User: The target is a WYL domain-containing protein from unclassified Candidatus Bipolaricaulota.

Target sequence: MYQEIREPIDALVIYRRGAPHPLLRSFRWKQHRYDVTETNLVHPKRVGETVILCYAVSCGSDHFDIRFDTSRNQWRLEALDTSR

Starting minibinder: DDKVRLHLSIPDATSDADEIAEMILDVLVDEFGLDEDEKEELKDQLKKAIKAALSKIDDDDGDGGRAHINFEFDKKTKTFDPYPPDD

Predicted starting complex, target first:
Amino acid sequence: MYQEIREPIDALVIYRRGAPHPLLRSFRWKQHRYDVTETNLVHPKRVGETVILCYAVSCGSDHFDIRFDTSRNQWRLEALDTSR
Amino acid sequence: DDKVRLHLSIPDATSDADEIAEMILDVLVDEFGLDEDEKEELKDQLKKAIKAALSKIDDDDGDGGRAHINFEFDKKTKTFDPYPPDD
Repeated sequence: MYQEIREPIDALVIYRRGAPHPLLRSFRWKQHRYDVTETNLVHPKRVGETVILCYAVSCGSDHFDIRFDTSRNQWRLEALDTSR
Repeated sequence: DDKVRLHLSIPDATSDADEIAEMILDVLVDEFGLDEDEKEELKDQLKKAIKAALSKIDDDDGDGGRAHINFEFDKKTKTFDPYPPDD
């Protein structure tokens, strides 16, 4: 089931030397903790003067579209697609 | 490399410092293989850093602020080097 959320989240990010982008390791939304099991895609998107990093991640069988606003230093859950 | 940077972004003041500390500790155990003694030593440092960051979100705006917590974790010594976030 696909849902548009568009809400800020608590995000834990790891920066590793040599990595092309920050590694989103875990996040919390609605008091639930989600551990990222796979980062399927990370790509930049230019919106006006800002760059948004778009993360397509999996937590088990659920898929999340998460965005990092580099100008606001803010992580948001844009959408999720649950297997149920 | 011996050091890794961790960034924690907390968008509102309703987050529980103890739960956040546990999330970070679980990640460190998984990523770097901490033993129980190392985990316990880091627990106090982490809780203090998170509580300090959350106190900066106090009721100035009343609708929740954002906290950004940045550390370098040294994989050899299993210690944090906290540094102030950029504005």

Reply: Every structure and binding effect described here is computed, not measured.

User: Is the binder with D1S, S9A and P11L predicted to be stronger or weaker than the starting design?

Reply: Neither; predicted binding is equivalent, so the start remains the incumbent. Ser1 gives up a salt bridge to target Arg17. Ala9 keeps the backbone hydrogen bond to target Ala11, which needs no particular side chain. Leu11 still rests on target Pro8 and Ile9 but trades packing on Asp10 for a backbone hydrogen bond. Binder Arg66 also gains contact with target Gln74.

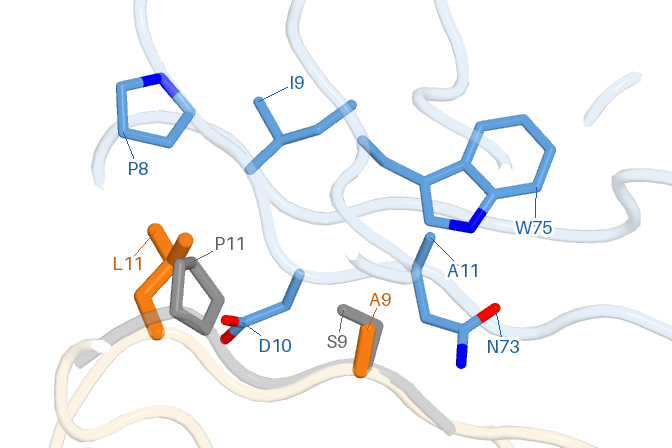
P11L and S9A near target Pro8, Ile9, Asp10 and Ala11, with old side chains gray, new ones orange and target residues blue. Here and below, any dashes link polar atoms that lie close in one sampled model; the description keeps to bonds found in a majority of the models.

User: Does T14D reduce binding?

Reply: No, it increases predicted binding, and this design becomes the incumbent. Neither threonine nor aspartate at this loop position keeps a steady hold on the target, so contacts don't explain the gain.

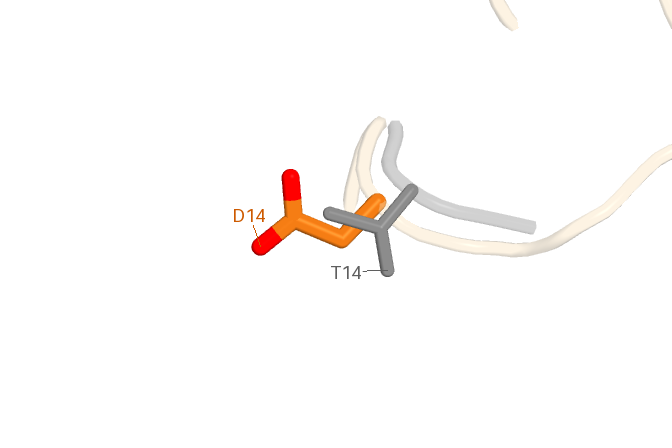
T14D, with no target residue close enough to draw.

User: How does I10V affect the thermodynamic favourability of binding?

Reply: It is essentially unaffected in the prediction, and the incumbent stays. Both side chains on the binder's first strand only graze target Asp10, so the removed carbon probably contributes little.

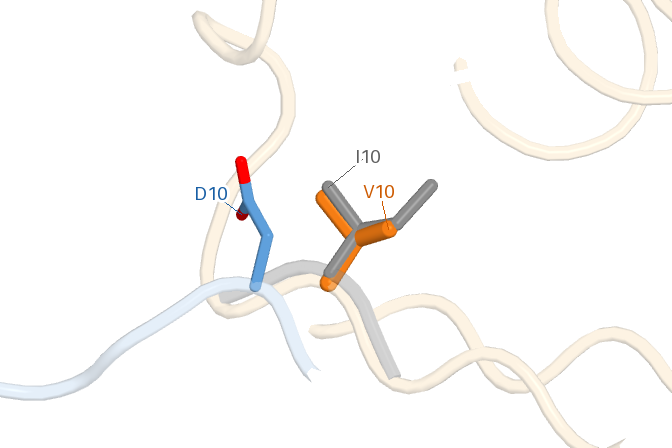
I10V beside target Asp10.

User: Suppose E31I were present. Would this be a poorer binder?

Reply: Yes, it is predicted to be poorer, and the substitution is dropped. Glu31, on the binder's first helix, forms salt bridges with target Arg16 and Arg25. Isoleucine merely brushes target Ile14 and Arg16, and losing the charge pairing is the likely cost.

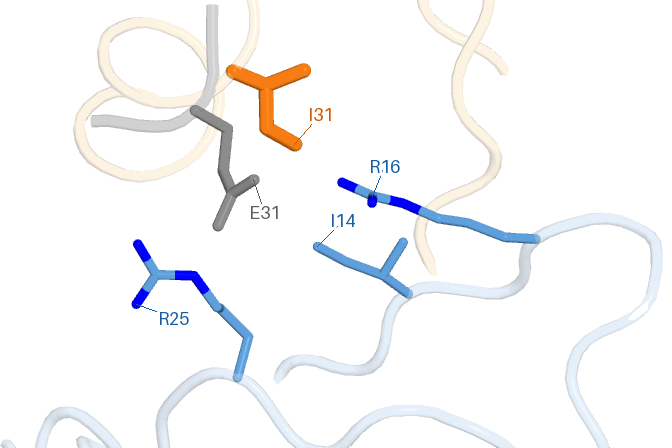
E31I among target Ile14, Arg16 and Arg25.

User: What's the verdict on E19D?

Reply: Neutral: predicted binding is about the same, and the incumbent stands. Aspartate on the first helix packs against target Arg28 and forms a salt bridge with it, just as glutamate does. The shorter acid evidently still reaches.

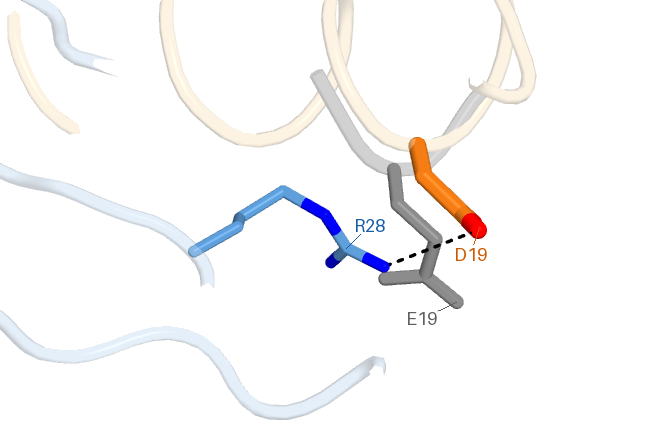
E19D beside target Arg28.

User: Before I put H7N, L25A and D35S on the order sheet, do they hurt binding?

Reply: No, they are predicted to help, and all three enter the incumbent. Like the histidine, Asn7 on the first strand hydrogen-bonds backbone to backbone with target Val13 and lies against Tyr15. Binder positions 25 and 35 have no lasting target contact before or after. Binder Ile20 newly packs against target Asp10, which may contribute, but no single substitution can take the credit.

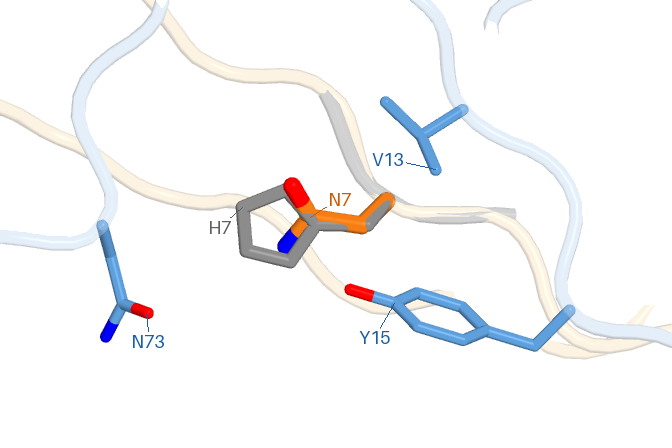
H7N with target Val13, Tyr15 and Asn73.

User: Which better describes the design with V4D, L8Q and R66I: stronger than the incumbent, or weaker?

Reply: Far weaker by prediction, with no reliable bound arrangement, so it is discarded. In the incumbent, Val4 and Leu8 lightly touch target Ile14 and Ala11, respectively, while loop residue Arg66 packs on target Gln74 near the like-charged Arg72. Making two hydrophobic positions polar might destabilize the strand that pairs with the target, though the three effects can't be separated.

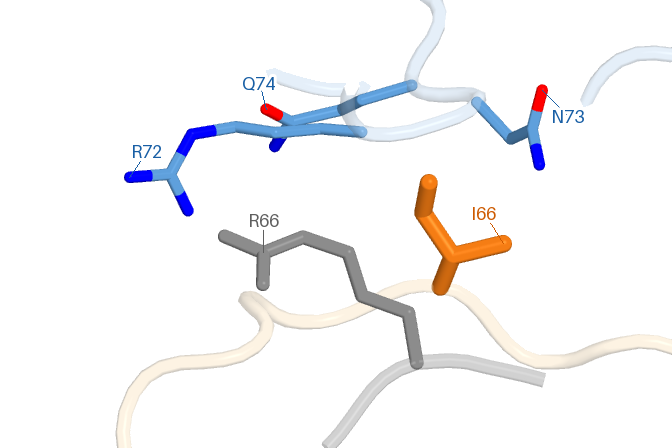
R66I laid onto the earlier design's pose, near target Arg72, Asn73 and Gln74.

User: Do S9N, D16E and R66K reduce binding?

Reply: Yes, predicted binding falls sharply, and none is kept. Asn9 retains the backbone bond to target Ala11, adds a hydrogen bond to the backbone of target Asn73 and packs on Trp75. Lys66 stays against target Gln74 without the close like-charge approach to Arg72, and binder position 16 remains out of contact. Binder Ile20 loses target Asp10, but the contacts hardly account for so large a drop.

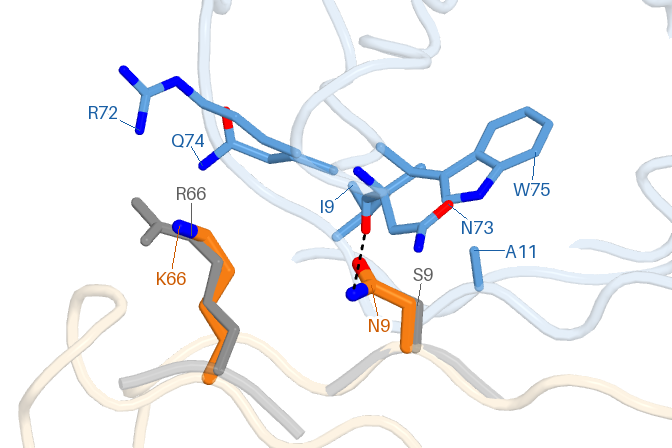
S9N and R66K near target Ala11, Arg72, Asn73, Gln74 and Trp75.

User: What happens to the favourability of binding with K75Y?

Reply: It goes down steeply in the prediction, so Lys75 stays. Neither residue in this binder loop makes a steady target contact, leaving the loss unexplained by the interface.

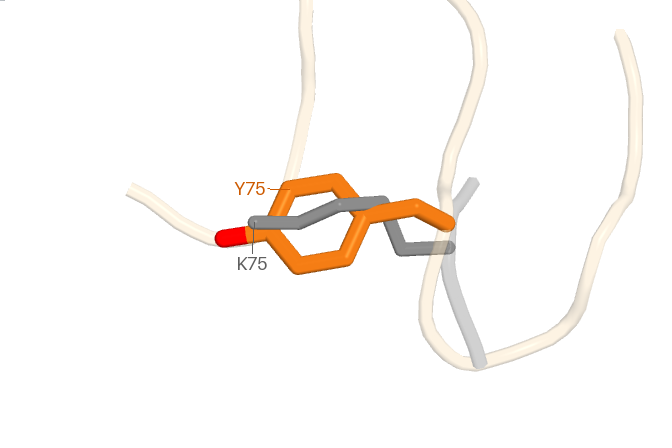
K75Y, with no target residue near enough to show.

User: Would S9W, V27F and E31T make this a poorer binder?

Reply: Yes, a much poorer one in the model, which finds no convincing placement; the incumbent stays. Ser9 pairs with target Ala11, and Val27 on the first helix fits against target Leu12 and Arg25, so large aromatics might crowd both sites. Threonine also cannot replace Glu31's salt bridges to target Arg16 and Arg25. Any of these could contribute.

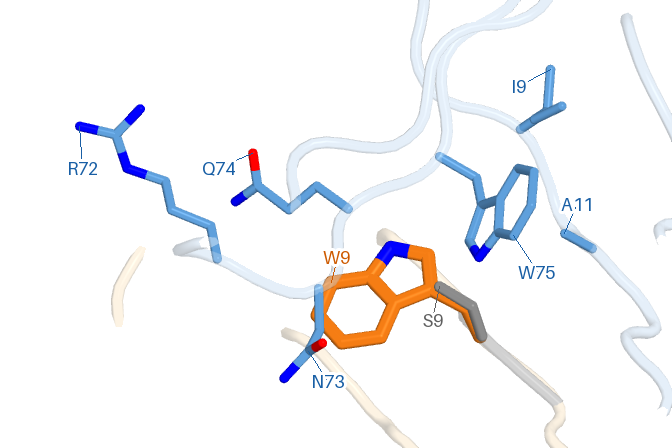
S9W near target Ile9, Ala11, Asn73 and Trp75.

User: What's the verdict on V4L?

Reply: Neutral, with predicted binding unchanged, so it isn't carried forward. Leucine on the first strand packs against target Ile14, which valine only skims, and binder Leu6 gains contact with target Leu12. The extra hydrophobic contact brings no clear benefit.

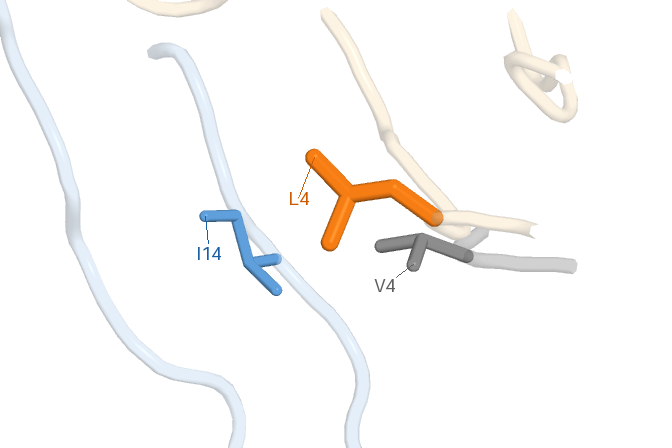
V4L beside target Ile14.

User: Before I order I20L, E41K and D63A, will binding suffer?

Reply: No, it is expected to improve, and this design becomes the incumbent. Leu20 on the first helix keeps isoleucine's packing on target Asp10 and also reaches Arg28, whose long side chain offers a nonpolar surface. Binder positions 41, in the second helix, and 63, in a loop, make no steady target contact either way. The new packing is a plausible cause, but it isn't isolated from the two charge changes.

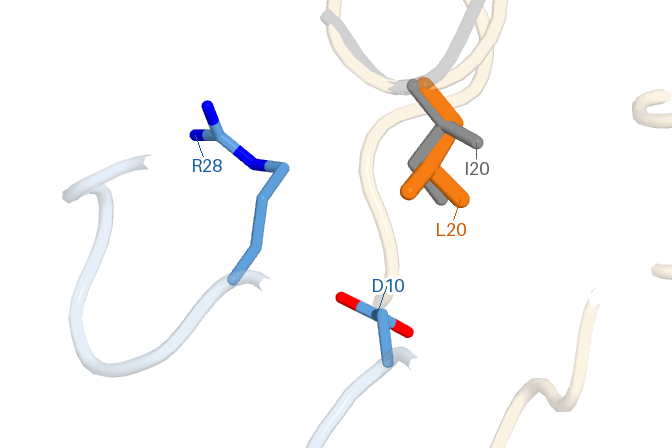
I20L with target Asp10 and Arg28.

User: Is the design with S9P, P11L and V27A stronger or weaker?

Reply: It is predicted to be much weaker, without a dependable binding pose, and is set aside. Proline lacks the backbone NH used in strand pairing, so it could disrupt Ser9's link to target Ala11. Alanine would offer less than Val27 to target Leu12 and Arg25. Pro11 covers target Pro8, Ile9 and Asp10, but leucine there was tolerated in an earlier combination, making it a less likely culprit.

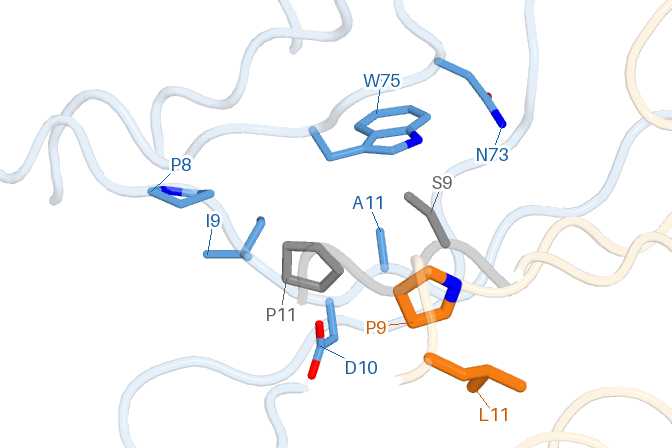
S9P and P11L near target Pro8, Ile9, Asp10 and Ala11.

User: Does M23T reduce binding?

Reply: Yes, it greatly reduces predicted binding, so methionine stays. From the first helix, Met23 spreads across target Ser26, Phe27, Arg28 and Arg33, whereas threonine reaches only Arg33. This patch appears to need a long, flexible, nonpolar side chain.

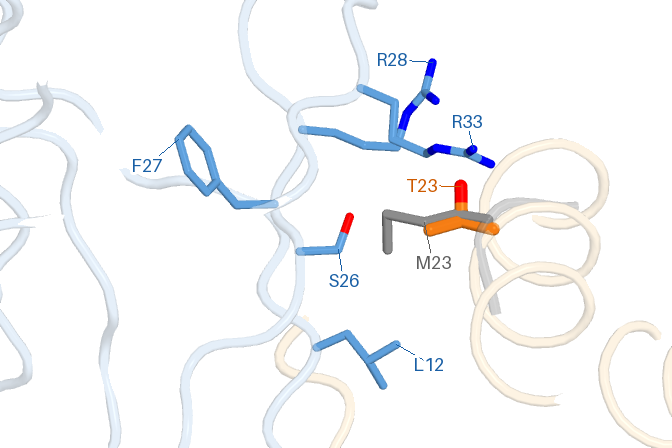
M23T with target Leu12, Ser26, Phe27, Arg28 and Arg33.

User: How does E19D affect the favourability of binding now that the binder has Leu20?

Reply: Again it is about unchanged in the prediction, and Glu19 is retained. Either acid packs on target Arg28 and pairs with its charge, even with the neighbouring leucine sharing that arginine.

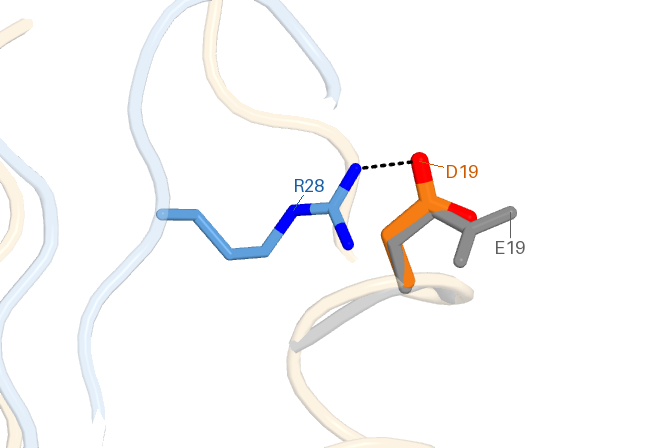
E19D next to target Arg28.

User: Suppose I10V, E36K and T79S were present. Would binding be poorer?

Reply: No, it is predicted to be about as good, and the incumbent holds. Val10, like isoleucine, scarcely meets target Asp10. Binder positions 36, in the second helix, and 79, in the third strand, have no stable target contact with either residue, which fits the neutral result.

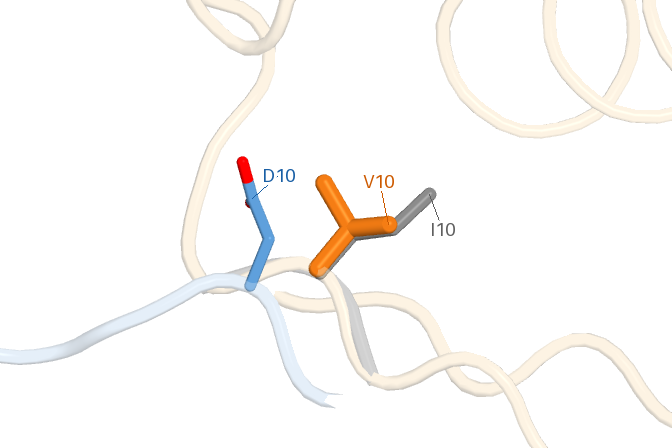
I10V next to target Asp10.

User: What's the verdict on D1Q, L6N and L20T?

Reply: Strongly unfavourable for predicted binding, with no trustworthy complex, so none is adopted. Asp1 only grazes target Arg17, but Leu6 packs on target Ile14, and Leu20 on target Asp10 and Arg28. Replacing both leucines with more polar residues plausibly strips packing from strand and helix at once, though their shares are unknown.

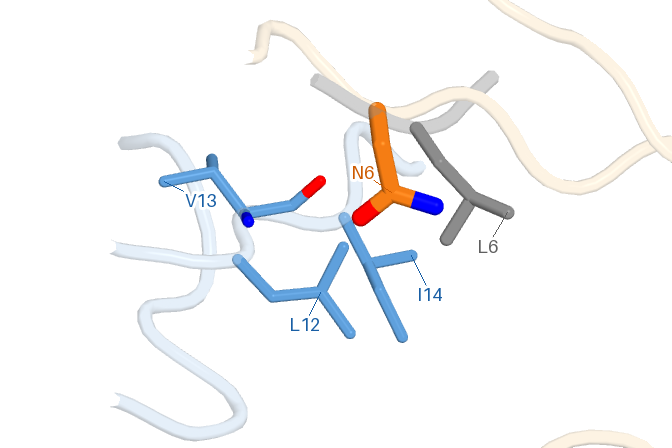
L6N laid onto the earlier design's pose, near target Leu12, Val13 and Ile14.

User: Before I10E, P11Y and R66F go on the order sheet, do they hurt binding?

Reply: Yes, predicted binding suffers badly, and the incumbent stays. Glu10 brushes target Pro8, Ile9 and Asp10, bringing an acid near an acid. Tyr11 loses proline's packing on those three, keeping only a light touch on Asp10. Phe66 gives up arginine's hydrogen bond to the target Arg72 backbone and its packing on Gln74. The binder shifts: Glu31 gains packing on target Ile14, but Asn7, Ser15 and Glu19 lose their packing or hydrogen bonds with target Tyr15, Asp10 and Arg28, respectively. The blame can't be assigned to one substitution.

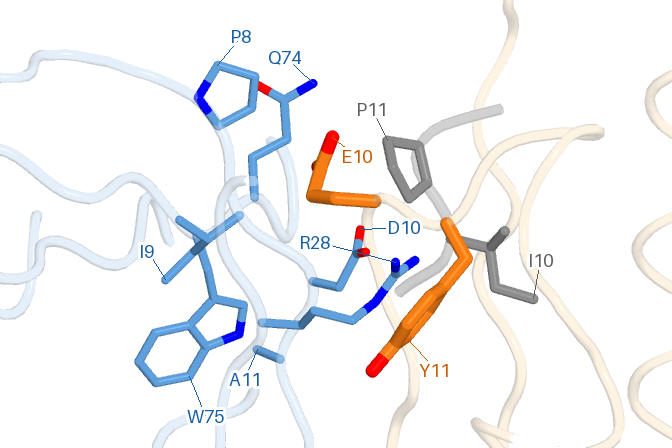
P11Y and I10E near target Pro8, Ile9 and Asp10, with the old binder laid onto the new pose.

User: Which design is best overall?

Reply: The incumbent carrying H7N, T14D, I20L, L25A, D35S, E41K and D63A. It is predicted to bind far better than the start, with a confidently modelled interface.

Final sequence: DDKVRLNLSIPDADSDADELAEMIADVLVDEFGLSEDEKEKLKDQLKKAIKAALSKIDDDDGAGGRAHINFEFDKKTKTFDPYPPDD

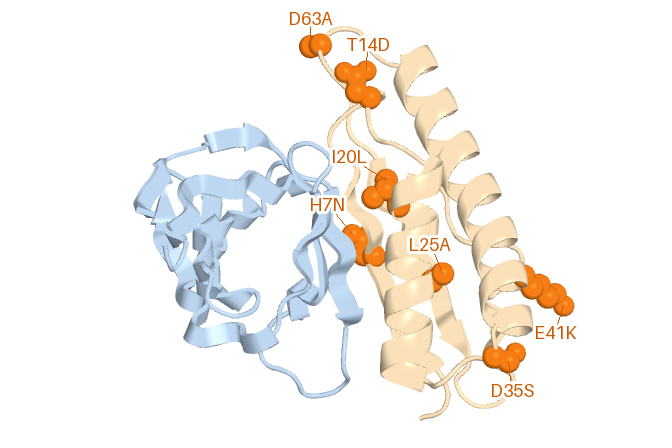
The whole final complex, with the target pale blue, the binder pale orange and side chains that differ from the start as orange spheres.

User: What does this target want from a binder?

Reply: The predictions favor a strand that pairs through binder Arg5, Asn7 and Ser9 with the backbone of target Tyr15, Val13 and Ala11. They keep position 9 small and position 6 hydrophobic against target Ile14. Beyond the strand, binder Pro11 covers target Pro8 to Asp10, Ser15 hydrogen-bonds to target Asp10, and Arg66 and His68 hold the target's Arg72 to Gln74 stretch.

On the helix, they favor a long nonpolar side chain at binder position 23, flanked by Leu20 against target Arg28 and by Ile24 and Val27 against target Leu12. Binder acids meet the target's arginines: Glu19 or Asp19 with Arg28, Asp26 with Arg33, Asp30 with Arg25, and Glu31 with Arg16 and Arg25.

The clearest things to avoid, each predicted to weaken binding alone, are shortening binder Met23 to threonine, replacing Glu31's charge with a hydrophobe and, for unclear reasons, tyrosine at 75. On evidence from combinations only, the predictions also disfavor proline or larger residues at binder position 9, resizing Val27, and polar replacements for the hydrophobic residues of the pairing strand or Leu20.